Designing an antibody Fv against a Pseudomonas DUF2845 protein

This site on the DUF2845 domain-containing protein from Pseudomonas posed a mixed chemical problem. Arginines, a lysine and a glutamate lay among aromatic rings and exposed backbone, so a binder had to cover nonpolar surface while finding partners for the polar groups it took out of water.

Target sequence: MPFNALRVSVLLILSTIVWPAHAESLRCGSQLVNTDDHISEIYRKCGRPGSRANLGYIEVVDSYRRRSDVKVEEWVYGPWNGMYHYLTFRGDRLFKIESKRGQ

Starting Fv: VH: EVQLVQSGAEVKKPGESLKISCKASGYDFTIYDIGWVRQMPGKGLEWMGIIRPQNGKTRYSPSFQGQVTISADKSISTAYLQWSSLKASDTAMYYCAREDILLFGLDYWGQGTLVTVSS VL: DIQMTQSPSSLSASVGDRVTITCQASQDILGNLNWYQQKPGKAPKLLIYDASSLHTGVPSRFSGSGSGTDFTLTISSLQPEDIATYYCQQTKSLEPLTFGQGTKVEIK

Predicted structure:
């Protein structure tokens, strides 16, 4: 009886994971804005965005277990030195900043 | 109560200059933008451009860039639209309106200023 | 520029009729659309924002719907005071903001 060890070749596929650039702050000219800043402060410091989107509503639950709907808004600034900046608001607060190189 | 009160109707000849005004009251003039909208006789609405009164920064629709000047004097809560040399084709109704930063819509409008340009 | 096309250009209807006006965007604007009412001889006034939200003081017979490129303004029961030209406006691209050409509503 021939006994041959089974050779199992394991191909490791290295996928490149492209992580989005997430920032806690953005420089608008000489001024700095941060996540959790009020939307009106972003407007004063960064000015009128080139585009915006109402992305709908999400449900949030406060510390008293009360449910409310919070508007999700996106503002897009740029291009600034080839970069576009996507600011996501939840209600009236800046939630997230993402920066992408544009075309 | 939010109000935008515009200056009165104007009758002008081609080549004359003109500056029309929009006085705001009932809110903090520096926290909202003022837009200008043209309506030619029997036609629809055209967004001309906008000013941020806080710092005087303007943005123009490409169709109006270089054709008009938008300005503001925040000390008297007033925005302006002006022409250096009017043409007969400038005959129209001109509205100012407040732009809400949450809606990017024109939530309060002035009564309009009729500008008539004829020889 | 995002172009906005309204249909019909004009209509006549009887008091009590259901009236529907459509607005089509040249590209996807999500829900970023406002409606304005301009009564004869008057300034425009904001009627609906974000496609479906009624502005303060607007009667409940007005409603808006749609997303993407196709939007509808509905008057459930036309009243004499609803004689006006109605304009849609996209708010997705902010330079420039663009209006539809308008829909004139008359009583027959």
């Amino acid at each position: 009886m021939p006994f041959n060890a089974l050779r199992v070749s394991v191909l490791l596929i290295l996928s490149t994971i492209v992580w989005p650039a997430h920032a806690e702050s953005l420089r608008c000219g000489s001024q700095l804005v941060n996540t959790d800043d009020h939307i009106s402060e972003i407007y004063r410091k960064c000015g009128r965005p080139g585009s915006r989107a109402n992305l709908g509503y999400i449900e949030v639950v406060d510390s008293y277990r009360r449910r409310s709907d919070v508007k999700v808004e996106e503002w897009v600034y740029g291009p600034w030195n080839g970069m576009y900046h996507y600011l996501t608001f939840r209600g009236d607060r800046l939630f997230k900043i993402e920066s992408k190189r544009g075309q | 109560e939010v109000q935008l009160v515009q200056s009165g109707a104007e009758v002008k000849k081609p080549g004359e200059s003109l500056k029309i005004s929009c006085k705001a009251s009932g809110y903090d003039f520096t926290i909202y933008d003022i837009g200008w909208v043209r309506q030619m006789p029997g036609k629809g609405l055209e967004w001309m451009g906008i000013i941020r009164p806080q710092n005087g920064k303007t943005r123009y629709s490409p169709s109006f860039q270089g054709q008009v000047t938008i300005s503001a004097d925040k000390s008297i809560s007033t925005a302006y639209l002006q022409w250096s040399s009017l043409k007969a084709s400038d005959t129209a109704m001109y509205y100012c309106a407040r732009e809400d930063i949450l809606l990017f819509g024109l939530d309060y409008w002035g009564q309009g200023t009729l500008v008539t340009v004829s020889s | 520029d995002i172009q906005m096309t309204q249909s019909p250009s004009s209509l006549s209807a009887s008091v009590g009729d259901r009236v529907t006006i459509t607005c089509q965007a040249s590209q996807d604007i999500l829900g970023n659309l406002n409606w304005y009412q301009q009564k004869p001889g008057k300034a425009p006034k904001l009627l609906i924002y974000d496609a479906s939200s009624l502005h303060t003081g607007v009667p409940s017979r007005f409603s808006g719907s749609g997303s993407g490129t196709d939007f509808t303004l509905t008057i459930s029961s036309l009243q004499p005071e609803d004689i006006a030209t109605y304009y849609c406006q996209q708010t997705k691209s902010l330079e420039p903001l663009t209006f539809g050409q308008g829909t004139k509503v008359e009583i027959k």

All structures and outcomes were computed rather than measured, each effect coming from a comparison of how predicted interfaces scored. HC and LC mark the binder's heavy and light chains, and residues without a prefix belong to the target. Numbering is sequential along each chain and follows no antibody scheme.

In the starting model, the HC loops met the target helix around Y43 and reached R48 and W75, while the LC loops followed the stretch from R48 to N54. A script chose the edits, and each candidate was built on the running best and compared with it.

1. HC I31->F in CDR-H1 with LC D50->L in CDR-L2 scored far below the starting design. Neither residue at HC 31 made steady contact. LC D50, however, had formed salt bridges with R52 and K71 and a hydrogen bond to N54, whereas leucine merely rested against N54. Depriving those basic residues of their counter-charge was the likelier cause, although the edits were not separated.

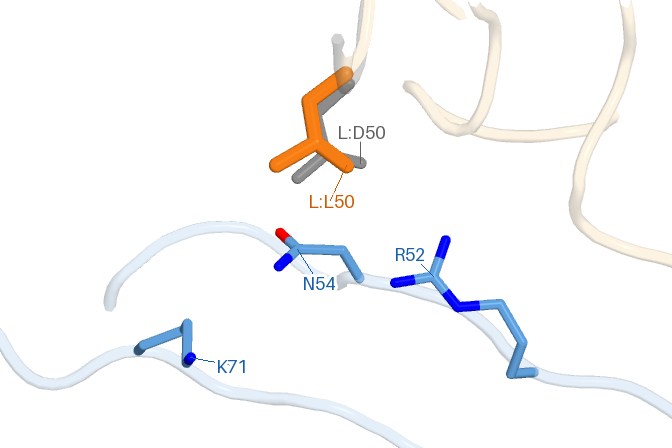
LC D50->L beside target R52, N54 and K71, with the old side chain gray, the new one orange and target residues blue. Throughout, dashed lines are the polar contacts of just the one model drawn; the description keeps to bonds found in a majority of the models.

2. HC I101->Y, LC L30->K, LC K92->Y and LC S93->D together ranked better and became the running best. In CDR-H3, HC Y101 kept the contact with Y43 and extended to S40. In CDR-L3, LC Y92 retained its backbone pairing with R52 and now also lay against that residue. LC 30, in CDR-L1, and LC 93 stayed peripheral. Broader aromatic coverage may have outweighed the hydrogen bonds lost from LC N32 and LC D50, but no single edit could be credited.

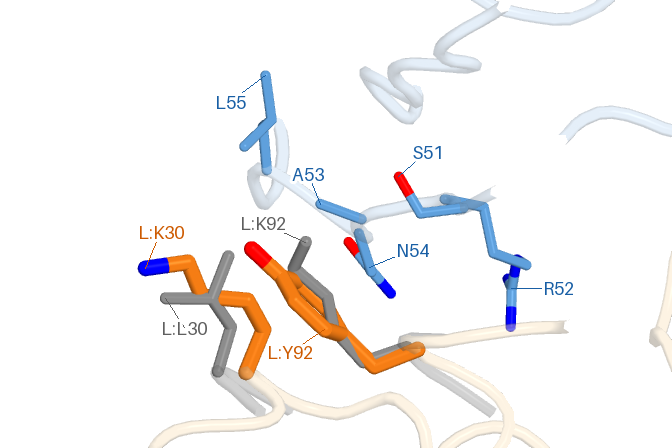
LC K92->Y and LC L30->K along target S51 to L55.

3. The combination of HC D33->M, HC Y101->T, LC D50->G and LC E95->H was far inferior by the score. It removed side chains that had hydrogen-bonded to Y43, covered S40 and Y43, and paired with R52 and K71; LC E95 had only grazed G50. The candidate could not be placed reliably on the target, so its new contacts were unknown.

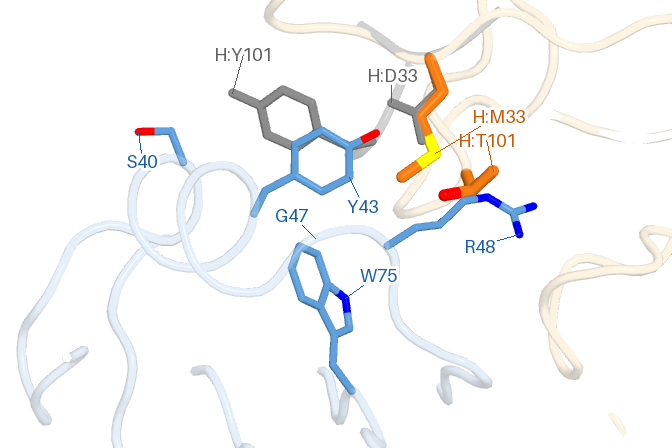
HC Y101->T and HC D33->M, laid onto the earlier design's pose, near target S40, Y43, R48 and W75.

4. HC L103->T, in CDR-H3, was predicted to improve binding and was carried forward. Both side chains only brushed R52, but neighbouring HC L102 gained a backbone hydrogen bond to that arginine. The benefit may have been indirect, with a smaller, more polar residue letting the loop settle differently.

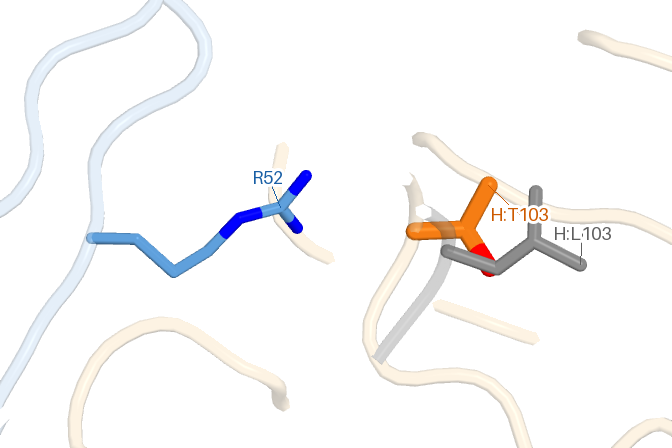
HC L103->T next to target R52.

5. HC D33->N in CDR-H1 and LC G31->L in CDR-L1 scored about level with the running best, which stayed in place. Asparagine preserved the hydrogen bond to Y43, suggesting that this bond needed no charge. Leucine added contact with N54, while the HC L102 backbone bond to R52 disappeared, so gains and losses may have cancelled.

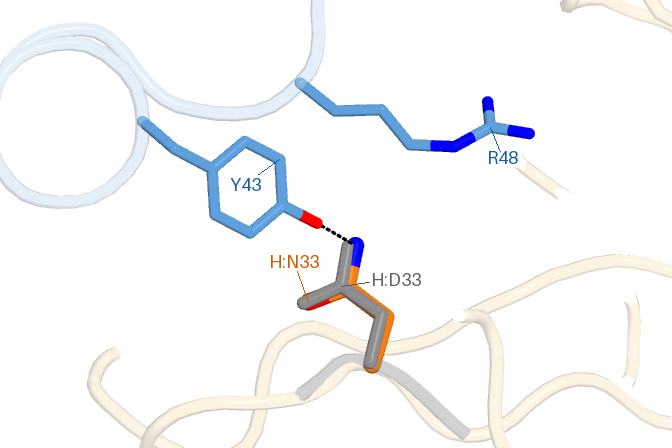
HC D33->N with target Y43 and R48.

6. HC L102->M with HC T103->K left the ranking essentially unchanged, and neither was kept. Methionine covered I39 as leucine had, though without the backbone bond to R52, and lysine remained at the fringe of R52. The I39 patch apparently accepted another flexible hydrophobic side chain.

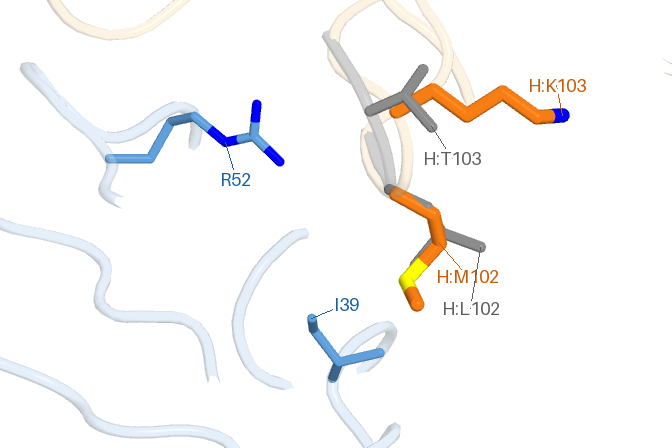
HC L102->M and HC T103->K near target I39 and R52.

7. With HC L102->P and LC L94->I, the candidate was expected to be a much weaker binder. Proline gave up the I39 contact. In CDR-L3, LC L94 had lain along P49 to R52 and paired its backbone with G50; isoleucine reached only R48 and P49 and lost that pairing. Branching nearer the backbone may have spoiled the fit, though the rigid proline could also have been responsible.

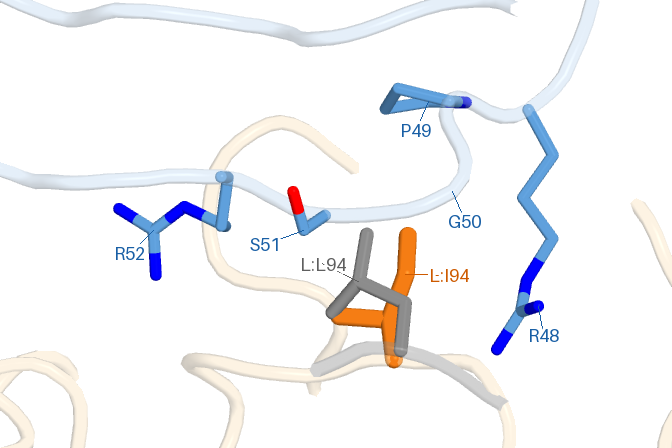
LC L94->I against target R48 to R52.

8. HC F104->L and LC D93->E ranked far worse. The CDR-H3 phenylalanine had spanned P49, R52 and W75, of which leucine retained only R52. LC 93 remained marginal, but adjacent LC L94 lost its packing against G50 and R52. A flat ring suits proline, arginine and tryptophan surfaces, so its removal was a plausible cause.

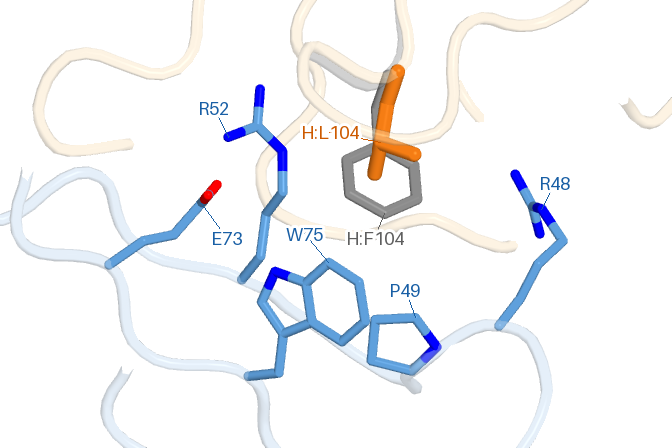
HC F104->L among target R48, P49, R52, E73 and W75.

9. HC F104->W with LC G31->L scored above the running best and replaced it. Tryptophan kept the phenylalanine's partners, reached R48 and hydrogen-bonded to E73, which a ring without an NH could not do. LC L31 settled against N54, HC Y101 gained W75, and the HC L102 backbone bond moved from R52 to K71. Since candidate 5 had included the same leucine without net benefit, tryptophan seemed the likelier contributor, though it was never tested alone.

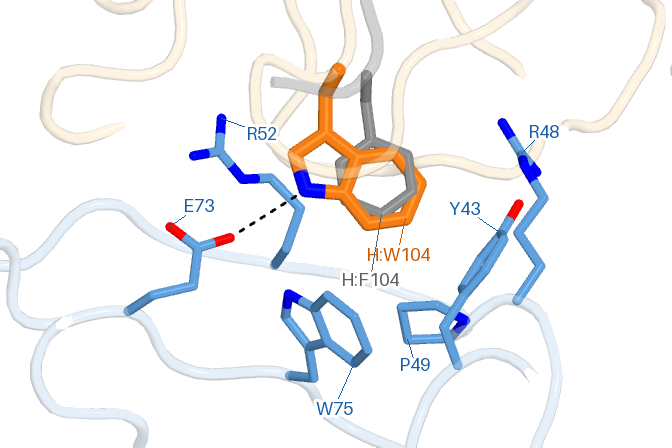
HC F104->W surrounded by target Y43, R48, P49, R52, E73 and W75.

10. LC L97->I, in CDR-L3, made no appreciable difference to the score and was not adopted. Either isomer only skimmed R48, so there was presumably little for the change in shape to disturb.

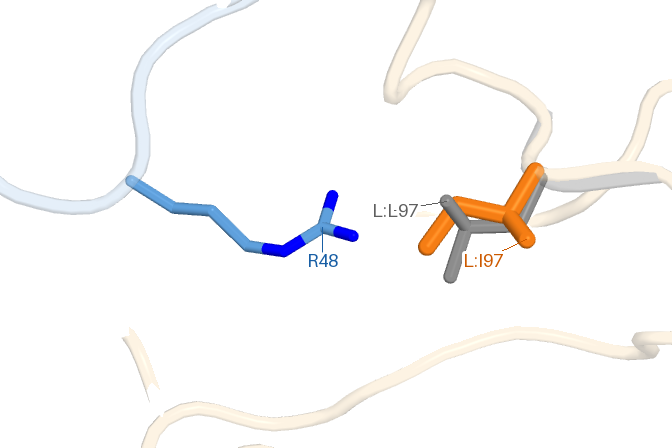
LC L97->I near target R48.

11. LC T91->S, in the same loop, ranked alongside the running best without displacing it. Serine maintained the hydrogen bond to R52, suggesting that threonine's extra methyl group contributed little.

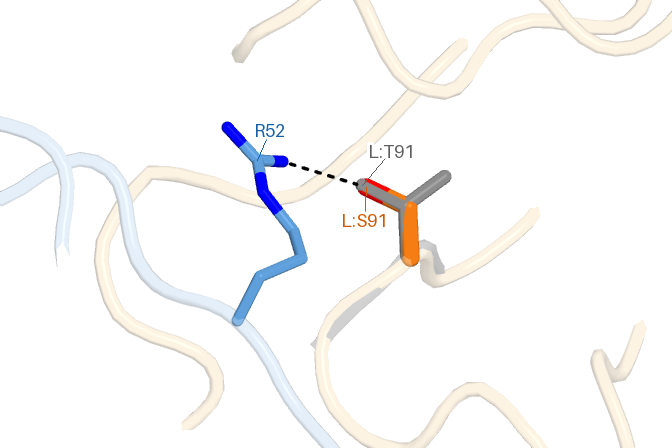
LC T91->S beside target R52.

12. LC L94->D was predicted to impair binding severely. Aspartate formed a salt bridge with R48 but surrendered the contacts from P49 to R52 and the backbone bonds to R48 and G50. HC W104 also lost E73 and W75. This lone edit showed how much the position mattered: a new charge pair apparently could not replace the leucine's close fit.

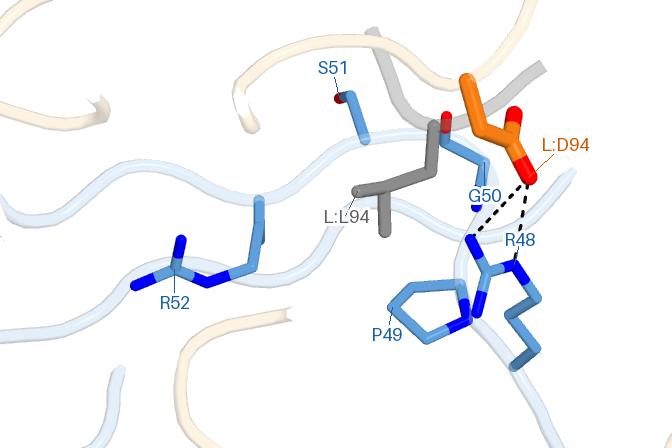
LC L94->D alongside target R48 to R52.

13. HC E99->H, in CDR-H3, was inferior by the score. The glutamate's salt bridge with R48 became a hydrogen bond, and HC W104 lost contact with that arginine. HC D33 picked up a salt bridge to R48, but this and a largely neutral histidine seemed an incomplete substitute for the original carboxylate.

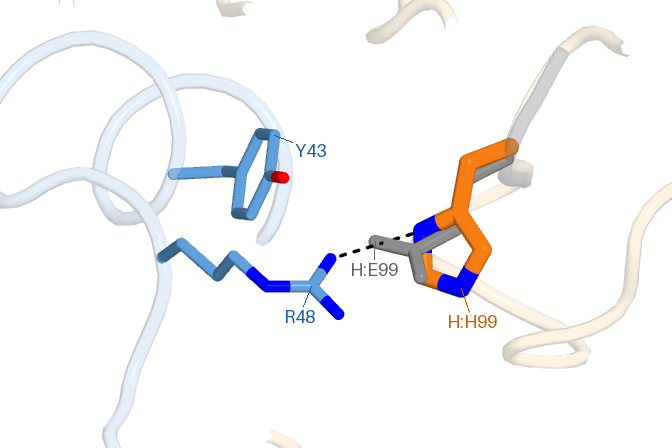
HC E99->H with target Y43 and R48.

14. LC D93->Q together with LC L94->Y scored far below the running best. Glutamine hardly engaged the target. Tyrosine touched and hydrogen-bonded to R48 but abandoned the leucine's track from P49 to R52, and HC W104 again lost E73 and W75. The resemblance to candidate 12 suggested that leucine at LC 94 also helped to seat CDR-H3.

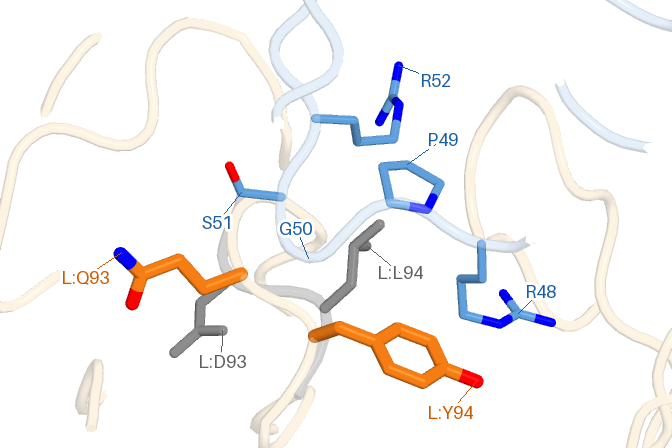
LC L94->Y and LC D93->Q facing target R48 to R52.

15. LC D93->L was about equal by the score and was not retained. Like aspartate, leucine made only glancing contact with G50 and S51. Tolerance of so different a side chain suggested that the LC 93 edits had played little part in candidates 8 and 14.

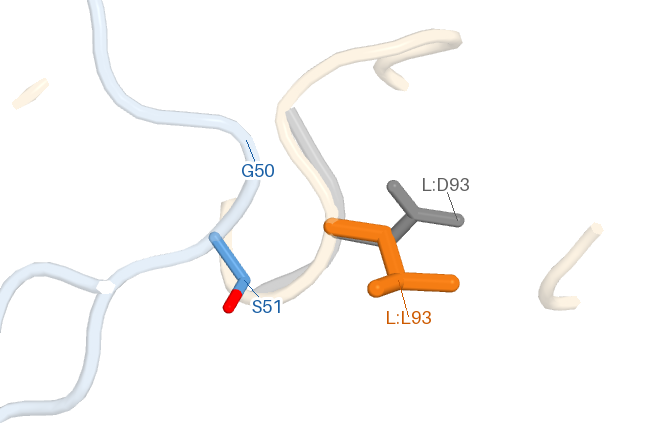
LC D93->L near target G50 and S51.

16. HC Y101->I, HC W104->F, LC K30->L and LC L31->K ranked far worse as a set. Isoleucine lost W75, and phenylalanine lost R48 and the bond to E73 while gaining Y43. In CDR-L1, the new leucine met A53, but lysine scarcely reached N54, with which LC D50 also lost contact. Undoing several earlier gains at once probably explained the drop, though their shares were unresolved.

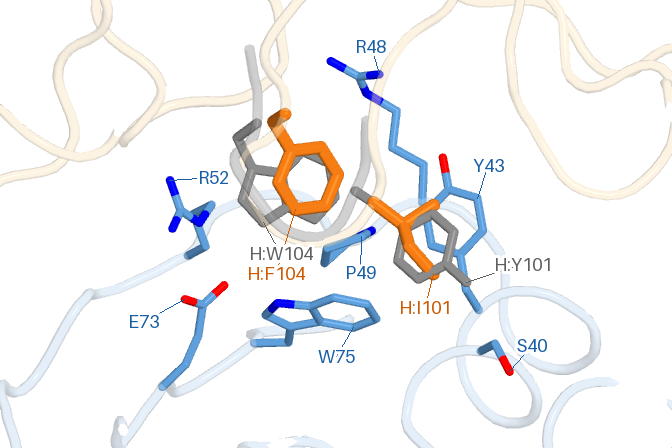
HC W104->F and HC Y101->I amid target S40, Y43, R48, R52, E73 and W75.

17. LC Y92->R was predicted to leave binding much the same, and the running best stood. Arginine preserved the backbone pairing with R52 and the contact with A53, adding a further hydrogen bond to the R52 backbone. Lysine, tyrosine and arginine had all supported that pairing, so the position seemed to work chiefly through its main chain.

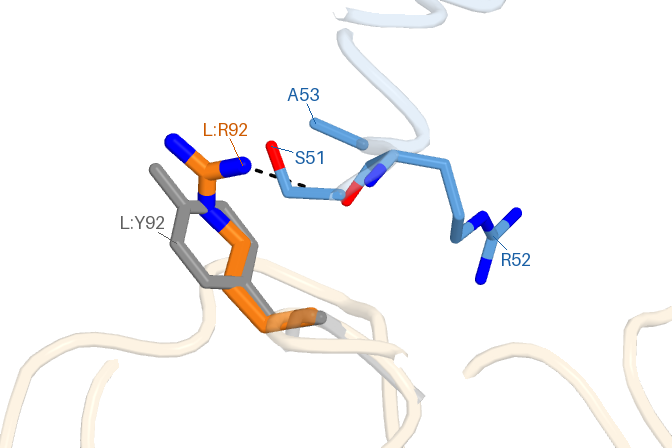
LC Y92->R beside target S51, R52 and A53.

18. LC N32->D, in CDR-L1, scored on a par with the running best and was not taken up. Aspartate exchanged a hydrogen bond to the R52 backbone for a salt bridge with its side chain and kept the other contacts. With LC D50 already paired to R52, another carboxylate may have offered little beyond the cost of shedding its water.

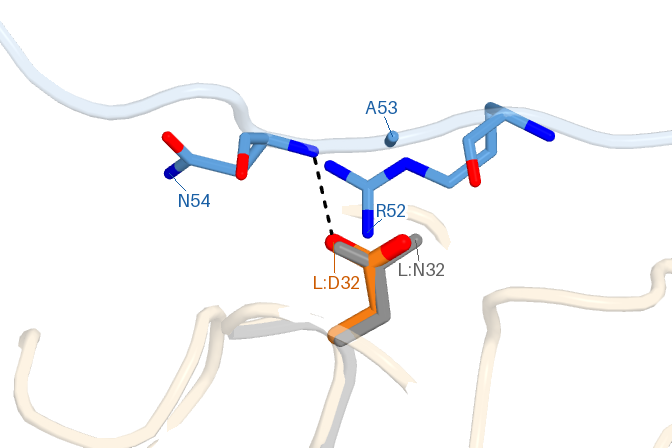
LC N32->D next to target R52, A53 and N54.

The overall best was candidate 9, which ranked far better than the start and had a confidently predicted interface. It carried HC I101->Y, HC L103->T, HC F104->W, LC L30->K, LC G31->L, LC K92->Y and LC S93->D.

Final Fv: VH: EVQLVQSGAEVKKPGESLKISCKASGYDFTIYDIGWVRQMPGKGLEWMGIIRPQNGKTRYSPSFQGQVTISADKSISTAYLQWSSLKASDTAMYYCAREDYLTWGLDYWGQGTLVTVSS VL: DIQMTQSPSSLSASVGDRVTITCQASQDIKLNLNWYQQKPGKAPKLLIYDASSLHTGVPSRFSGSGSGTDFTLTISSLQPEDIATYYCQQTYDLEPLTFGQGTKVEIK

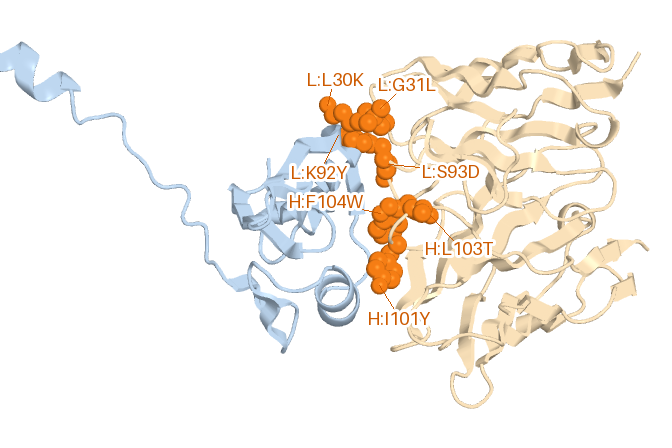
The whole final complex, with the target pale blue, the binder pale orange and side chains that differ from the start as orange spheres.

For this target, the predictions favored closely fitted nonpolar side chains flanked by acids. The core was leucine at LC 94, lying along P49 to R52, and a large aromatic at HC 104, preferably tryptophan for its bond to E73. Glutamate at HC 99 answered R48, and aspartate at LC 50 answered R52 and K71. Around these, the favored arrangement had tyrosine at HC 101 over the helix, leucine or methionine at HC 102 against I39, threonine in preference to leucine at HC 103, a small hydroxyl residue at LC 91, and backbone pairing between LC 92 and R52. LC 92, LC 93 and LC 97 tolerated the replacements tried singly.

The predictions argued against replacing LC L94, shrinking the ring at HC 104 or removing the acids at HC 99 and LC 50, and possibly against proline at HC 102. Of these, only the LC 94 and HC 99 warnings rested on isolated edits. Extra salt bridges brought no predicted gain, and did not make up for lost packing and backbone hydrogen bonds.